# Editing a nanobody against a glutamine amidotransferase domain

The target is a glutamine amidotransferase domain-containing protein from bdelloid rotifers (Bdelloidea), and the sequence used may be just one domain of it.

Target sequence: MLTKGSTSIMDNCMGYDFATEITFMPNATDSRLFGKNAPKSVLKYLQEEPVTANFHNYCMRPENFTADLTLSNFYKILSISEDLENKTFISTIESQKYPIFGVQWHPEKNGFEWRPNTTIPHSKNAVTVMQYMANFFTDQGKFISLLFFQ

The binder is a 125-residue nanobody (VHH).

Starting sequence: QVQLVESGGGSVQAGGSLRLSCAASGSIFNIRIMGWFRQAPGKEREGVAALLTYSGTTYYADSVKGRFTVSLDNAKNTVYLQMNSLKPEDTALYYCAASPYYTKRPFNEDYIKYWGQGTQVTVSA

In silico complex, binder last:
């Protein structure tokens, strides 16, 4: 569930065609996605290397998320990033109760989309992050919705 | 397919100034970071200064903060390093560097894709 039927919670952002790091929120390591089963190397790569590919012109700002009590009661923020104008946007969310996860970034592109003149990360570590995300969603995925903010 | 060509190196006495230039050409639209590294004889190459090409945000090594200024002329696709109050320990081969990645760790060489040939800076006591 990306929005509640209104685009007013999505802002314009400079998020098209770049790869960047994520910043984990406090307690992201208590989450299903980034908790005990996530390899420490994957968490390190996400934080320290530009391994999250972004292709979006709209994004959700943390203040808009927090102000929407329906979203903030249902989801918790796991990570944030900065767009090309250095403005913060939400990169990863997880439902508080259900196995529902949302990402603004495109983990699938790292190993599969080799287009010239894009900034999609194809390093070994970027592919490792992609593989973790794919394996996690497959292992959970009988009941998972994968959310992309466009 | 980005080419980086440095200029402006030379010899100067301590306390002097130099300005390095790096002209970028080729497929430069997707370059997110441009900056400068240096390598003194017998030492590992280290980051000096970098900027994010879209926002203009700058980064500096602690050893050069307040003395060096990195800047970009978008019309000329040229990044500059203004080096003031030079010290003998600033003596090194200075490299222009560019990255297509938007990283908060611009001095991590693993994410530098394009390098210039280097220009020598020598600071005498």
């Amino acid at each position: 569930m990306l929005t509640k039927g209104s685009t007013s919670i999505m802002d314009n952002c400079m998020g098209y065609d770049f790869a960047t790091e994520i910043t984990f929120m406090p307690n992201a390591t208590d989450s299903r996605l980034f908790g005990k089963n996530a390899p420490k190397s994957v968490l390190k790569y996400l934080q320290e290397e530009p391994v999250t590919a972004n292709f979006h012109n709209y994004c959700m700002r943390p203040e808009n998320f927090t102000a929407d009590l329906t979203l903030s009661n249902f989801y918790k923020i796991l990570s944030i990033s900065e767009d090309l104008e250095n403005k913060t946007f939400i990169s990863t969310i997880e439902s508080q109760k259900y196995p529902i996860f949302g990402v603004q970034w495109h983990p699938e592109k790292n190993g599969f989309e080799w287009r010239p003149n894009t900034t999609i990360p194809h390093s070994k570590n970027a592919v490792t992050v992609m593989q973790y995300m794919a394996n996690f969603f497959t292992d959970q995925g009988k009941f998972i919705s994968l959310l992309f903010f466009q | 397919q980005v080419q980086l060509v440095e200029s402006g190196g030379g010899s100067v006495q301590a306390g002097g100034s130099l300005r390095l230039s790096c002209a970028a050409s080729g497929s430069i639209f997707n370059i997110r970071i441009m900056g400068w590294f240096r390598q003194a004889p017998g030492k590992e190459r280290e980051g000096v200064a970098a900027l994010l090409t879209y926002s203009g945000t700058t980064y500096y090594a602690d050893s050069v903060k307040g003395r060096f200024t990195v800047s970009l002329d978008n019309a000329k696709n040229t990044v500059y390093l203004q080096m003031n109050s030079l010290k003998p320990e600033d003596t090194a081969l200075y490299y222009c560097a560019a990255s297509p990645y938007y990283t908060k760790r611009p001095f991590n060489e693993d994410y530098i894709k394009y390098w210039g040939q280097g220009t020598q800076v020598t600071v005498s006591a």

The target site brings together strand and loop residues from Met14 to Thr23 and from Glu82 to Asn86, a helix and loop from Gln47 to Pro50, and the loop around Thr119. Numbering runs sequentially along each chain and follows no antibody scheme.

All structures and binding effects here are computed, not measured. Each round edits the running best, beginning with the starting design, which the prediction cannot place on the target with confidence.

## Round 1: S55T and R105G

S55T in CDR2 and R105G in CDR3 are together predicted to be damaging. The first adds a methyl group, and the second removes a long, positively charged side chain. Neither version has a reliable pose, so contacts cannot explain the result.

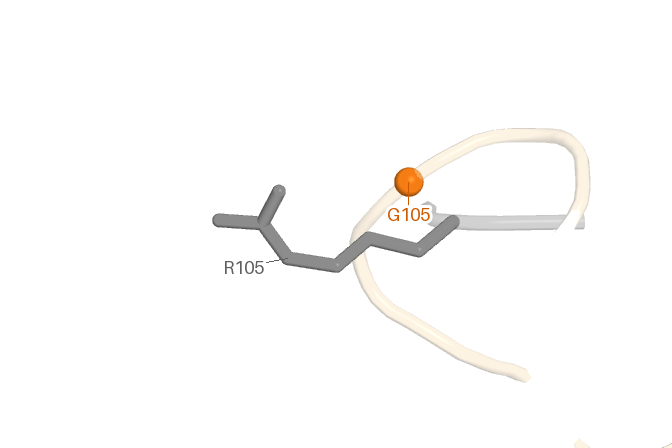
R105G, with the old binder laid onto the new pose and no target residue close enough to draw; close-ups show old side chains in gray, new ones in orange and target residues in blue. These views use one predicted model apiece and draw its polar contacts as dashes; the discussion ignores those that don't recur across predictions.

## Round 2: R32E

With R32E in CDR1, the nanobody is expected to be a weaker binder. The edit turns a positive charge negative, but its position relative to the target is uncertain both before and after.

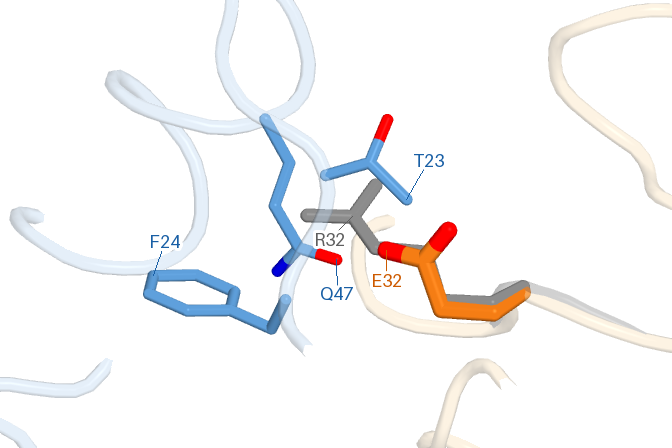
R32E with target Thr23, Phe24 and Gln47, the old binder laid onto the new pose.

## Round 3: N30H, Y102F and Y111R

Combining N30H in CDR1 with Y102F and Y111R in CDR3 gives a design that is inferior by the score. It gains an imidazole, loses a hydroxyl and trades an aromatic ring for a charge. With no dependable pose, none of these can be singled out.

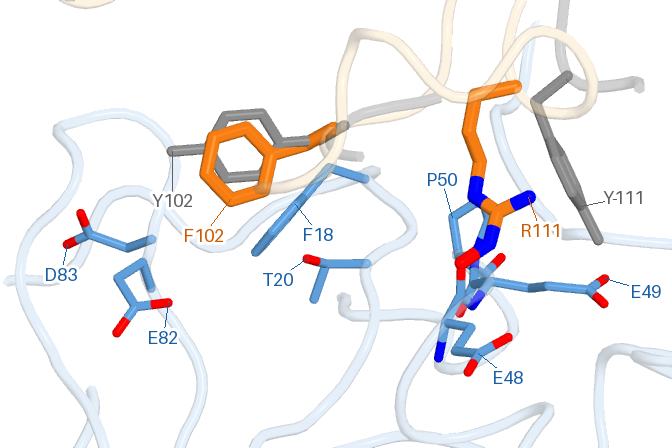
Y102F and Y111R with target Phe18, Thr20, Glu48, Glu49, Pro50, Glu82 and Asp83.

## Round 4: R32N

R32N is predicted to be damaging. A short, neutral amide fails to improve on binder Arg32, as did an acid. The arginine's length or charge may matter, although no trustworthy contacts show this.

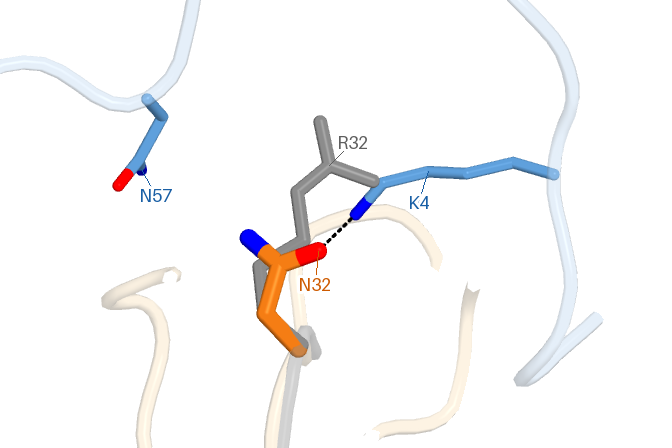
R32N with target Lys4 and Asn57, the old binder laid onto the new pose.

## Round 5: Y101F

Y101F in CDR3 yields what is expected to be a weaker binder. Only a hydroxyl is removed, and the unresolved placement leaves the decline unexplained.

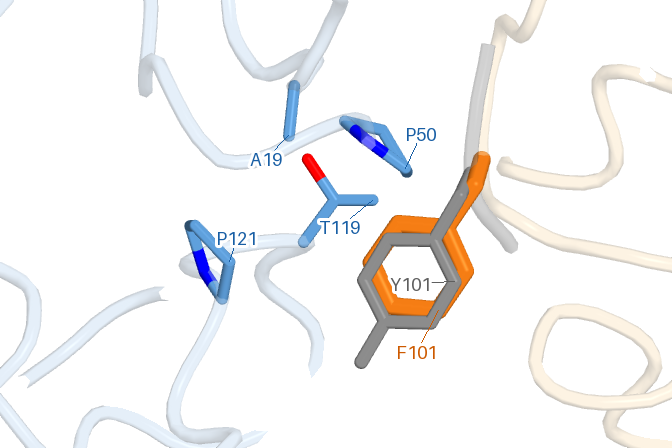
Y101F with target Ala19, Pro50, Thr119 and Pro121.

## Round 6: N30M

N30M is predicted to be tolerated, ranking about level with the running best. Replacing this CDR1 amide with a flexible, hydrophobic side chain does not settle the pose, and the starting design is retained.

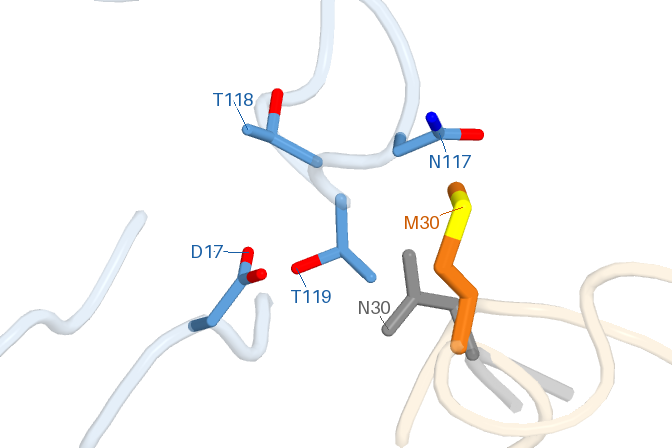
N30M with target Asp17, Asn117, Thr118 and Thr119.

## Round 7: P100T

The P100T variant is inferior by the score. Threonine frees the CDR3 backbone from the proline ring and adds a hydroxyl, but there is still no credible interface from which to read a cause.

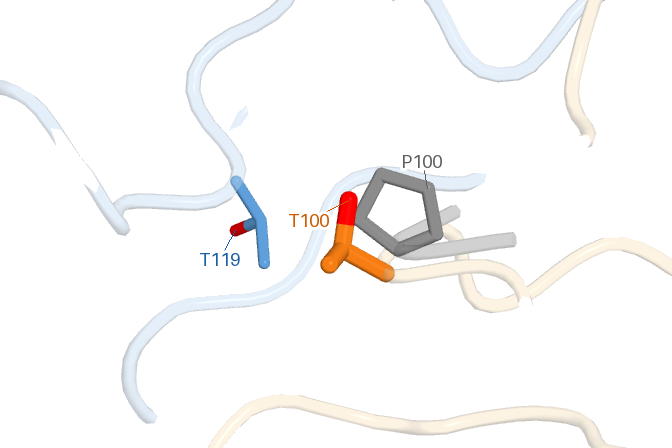
P100T with target Thr119.

## Round 8: Y54V

Y54V in CDR2 is predicted to be advantageous and joins the running best. The nanobody now takes a confident pose, with its Val54 resting against target Leu84. A compact hydrophobic side chain suits a leucine neighbour, and the bulkier tyrosine may have hindered a close approach.

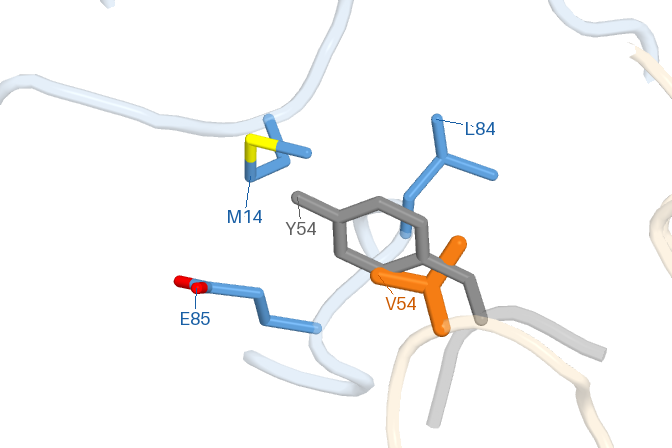
Y54V with target Met14, Leu84 and Glu85.

## Round 9: R32L and K104R

Together, R32L and K104R are expected to make a much weaker binder. In the running best, Arg32 hydrogen-bonds to the backbone of target Asp17 and lies against Leu84. Binder Lys104, in CDR3, forms a salt bridge with target Glu82, hydrogen-bonds to Thr23 and uses its backbone to bond to Glu21.

The variant has no reliable pose. Leucine cannot donate a side-chain hydrogen bond, and arginine presents its charge on a larger, flatter group than lysine does. Either change could be responsible.

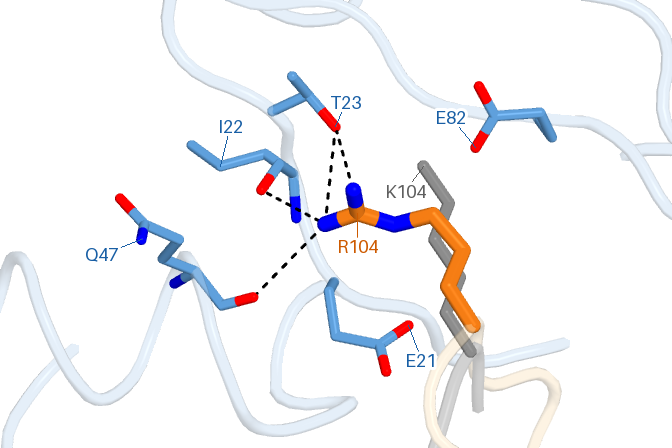
K104R with target Glu21, Ile22, Thr23, Gln47 and Glu82.

## Round 10: S55P

S55P is predicted to be severely damaging. Binder Ser55 sits against target Glu85, whereas the proline variant cannot be placed with confidence. Proline restricts the backbone and lacks an amide hydrogen, so it may distort CDR2 immediately beside Val54.

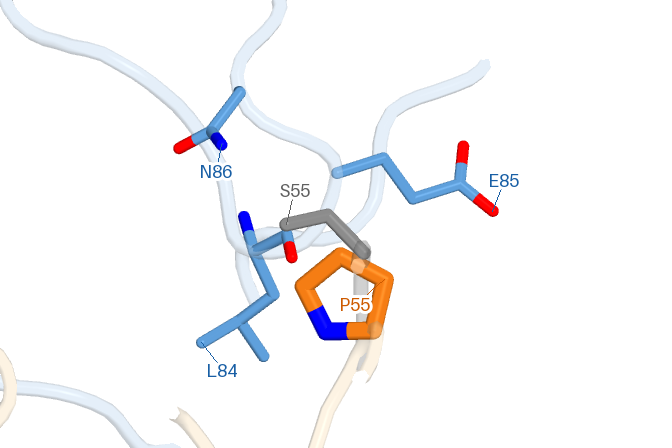
S55P with target Leu84, Glu85 and Asn86.

## Round 11: Y101Q, Y102H and K104T

The CDR3 edits Y101Q, Y102H and K104T leave the design far inferior by the score. Beforehand, binder Tyr101 touches target Pro50. Binder Tyr102 lies against target Phe18, Thr20, Glu82, Asp83 and Leu84, hydrogen-bonds to the backbones of Asp83 and Asn86, and bonds through its own backbone to Ala19 and Thr20.

These edits also remove the charge with which binder Lys104 engages target Glu82. The pose becomes uncertain, and the loss cannot be assigned to any one change.

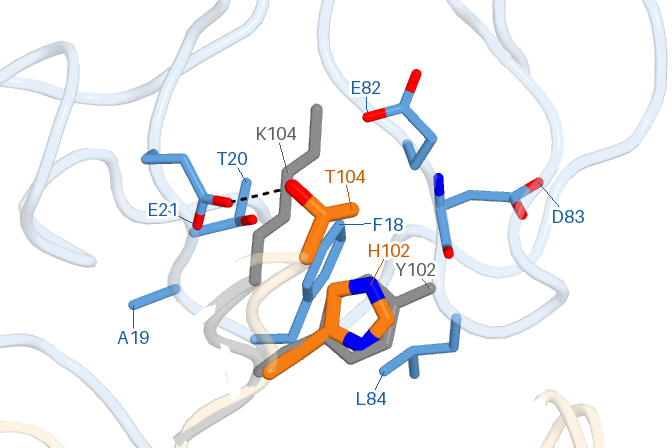
Y102H and K104T with target Phe18, Ala19, Thr20, Glu21, Glu82, Asp83 and Leu84.

## Round 12: Y102K

Y102K is expected to give a much stronger binder and is carried forward. Like the tyrosine, Lys102 lies against target Phe18, Asp83 and Leu84 and bonds through its backbone to Ala19 and Thr20. The tyrosine's bonds to the backbones of Asp83 and Asn86 give way to a hydrogen bond with Asn86. Elsewhere, binder Arg105 shifts its hydrogen bond from the backbone of target Gln47 to that of Glu48.

Lysine probably suits this spot because its hydrocarbon stem preserves much of the packing while bringing a positive charge near acidic residues.

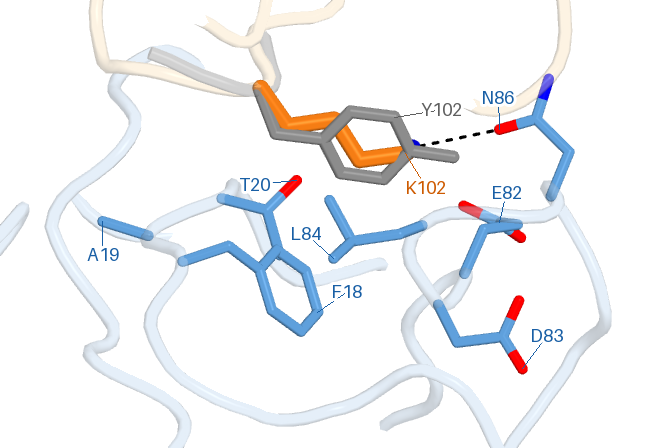
Y102K with target Phe18, Ala19, Thr20, Glu82, Asp83, Leu84 and Asn86.

## Round 13: Y101K

Y101K is predicted to be highly damaging. The ring of binder Tyr101 rests on target Pro50 and Pro121, and with lysine no convincing pose remains. Prolines offer nonpolar faces that suit an aromatic ring but do nothing to compensate a charge, which may explain why neighbouring positions respond so differently to lysine.

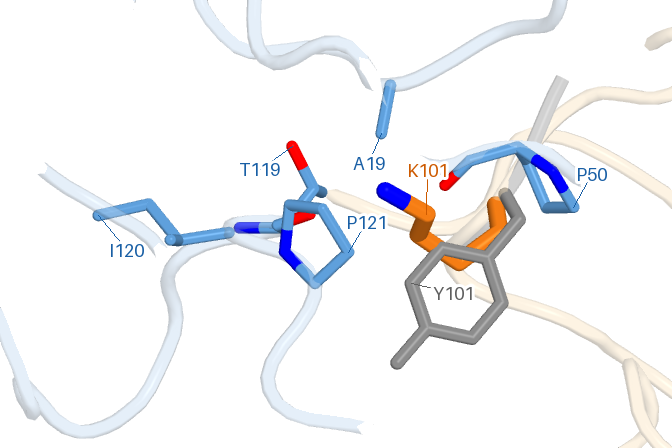
Y101K with target Ala19, Pro50, Thr119, Ile120 and Pro121, the variant laid onto the earlier design's pose.

## Round 14: N30V, P100K and T103S

A design carrying N30V, P100K and T103S is inferior by the score. Binder Asn30 hydrogen-bonds to the backbone of target Asn117 and touches Thr119, while Val30 only packs against Asn117. Binder Lys100 meets target Thr119 more fully than proline does. Binder Ser103 keeps threonine's hydrogen bond to target Glu21 but, lacking the methyl, loses contact with Pro50.

The bond from binder Arg105 to the target Glu48 backbone also disappears. These losses plausibly outweigh the added packing, though the edits are not separated.

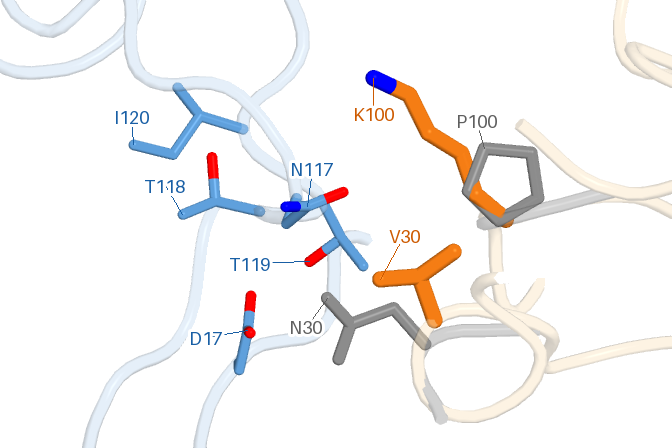
N30V and P100K with target Asp17, Asn117, Thr118, Thr119 and Ile120.

## Round 15: S27Q and Y101V

S27Q in CDR1, paired with Y101V, is expected to produce a weaker binder. Binder residue 27 only grazes target Asn117 as either serine or glutamine. Binder Val101 still touches target Pro50 but no longer reaches Pro121, and binder Tyr111 loses its packing and hydrogen bond with target Glu49. The smaller side chain at 101 is the likelier cause, although it is not tested alone.

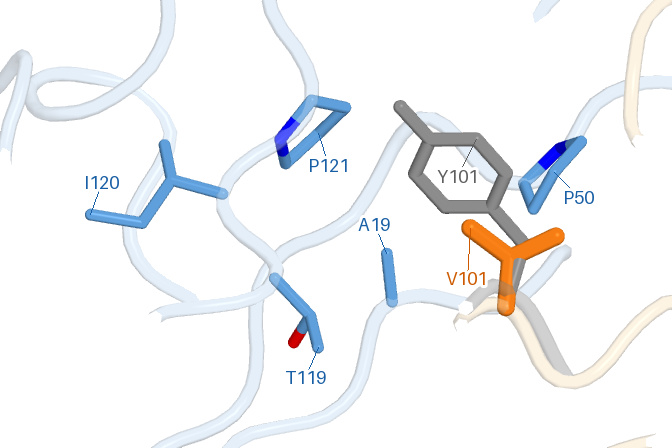
Y101V with target Ala19, Pro50, Thr119, Ile120 and Pro121.

## Round 16: L52Q, S55A and P100V

L52Q, S55A and P100V are jointly predicted to be advantageous, and all enter the running best. In CDR2, Leu52 hardly reaches target Asn86, whereas the amide of Gln52 hydrogen-bonds to it. Binder Ala55 keeps serine's contact with target Glu85, and binder Val100 turns a marginal contact with target Thr119 into firmer packing.

Binder Tyr101 now also touches target Ala19, and binder Lys102 gains a salt bridge with Glu82, while binder Tyr111 loses its hydrogen bond to Glu49. The gain belongs to the edits as a group.

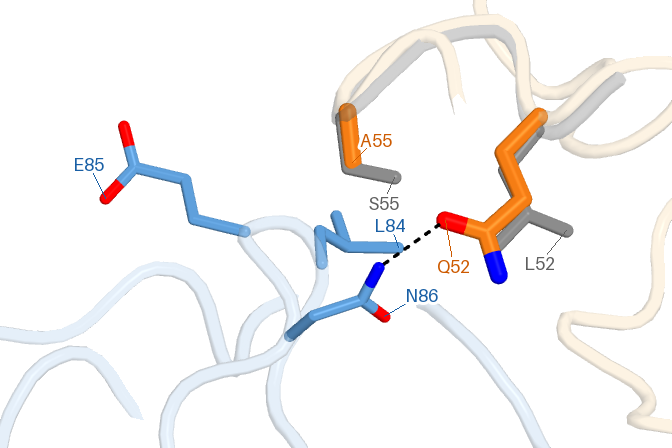
S55A and L52Q with target Leu84, Glu85 and Asn86.

## Round 17: Y101F and Y111F

With Y101F and Y111F, the design is superior by the score, and both edits are kept. Each ring retains its target partners: Ala19, Pro50 and Pro121 for Phe101, and Glu49 and Pro50 for Phe111. The hydrogen bond from binder Arg105 returns from the backbone of target Glu48 to that of Gln47.

The contacts do not clearly explain the gain. Neither hydroxyl bonds to the target beforehand, so removing them may lower the cost of burying the rings. Y101F alone is predicted to be damaging in round 5, which suggests that its effect depends on the surrounding design.

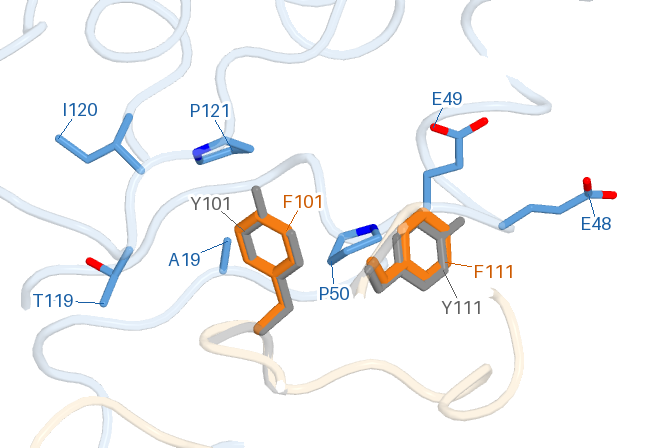
Y101F and Y111F with target Ala19, Glu48, Glu49, Pro50, Thr119, Ile120 and Pro121.

## The final design

The best design overall carries L52Q, Y54V, S55A, P100V, Y101F, Y102K and Y111F. It has a confidently modelled interface and is expected to be a much stronger binder than the starting nanobody.

Final sequence: QVQLVESGGGSVQAGGSLRLSCAASGSIFNIRIMGWFRQAPGKEREGVAALQTVAGTTYYADSVKGRFTVSLDNAKNTVYLQMNSLKPEDTALYYCAASVFKTKRPFNEDFIKYWGQGTQVTVSA

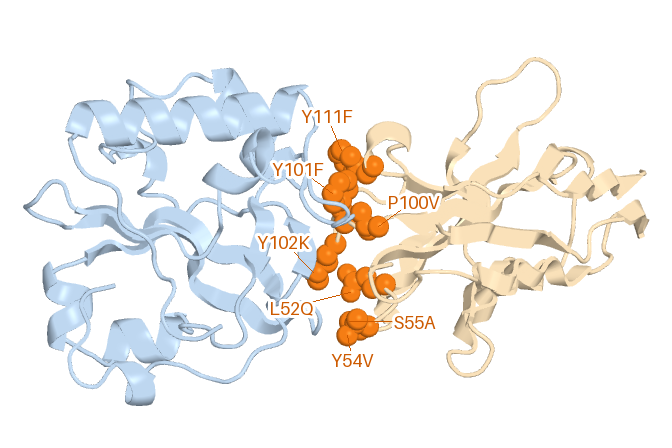
The final complex, with the target in pale blue, the binder in pale orange and side chains that differ from the start as orange spheres.

## What this target wants from a binder

The predictions favor an interface centred on CDR3, whose backbone at positions 102 and 104 hydrogen-bonds to target Ala19 through Glu21. Lysine is preferred at binder position 102, where it packs against target Phe18 and Leu84 and pairs with Glu82. Aromatic rings at binder positions 101 and 111 cover the surface around target Pro50, with Phe101 also reaching Pro121. Binder Thr103, Lys104 and Arg105 add hydrogen bonds to target Glu21, Thr23 and the Gln47 backbone, respectively, while binder Val100 packs on Thr119.

In CDR2, the predictions favor a compact hydrophobe at 54 against target Met14 and Leu84. They also support a small residue at 55 and hydrogen-bonding groups at 52 and 57 facing target Asn86, though the evidence here is less direct. In CDR1, they favor keeping Arg32, which bonds to the target Asp17 backbone.

The clearest things to avoid are proline at binder position 55 and lysine at 101. Shrinking residue 101 or replacing Lys104 also looks unfavorable, but only on the evidence of combined edits. Positive charge is predicted to help beside the target's acidic residues, while its prolines are better met by a nonpolar ring.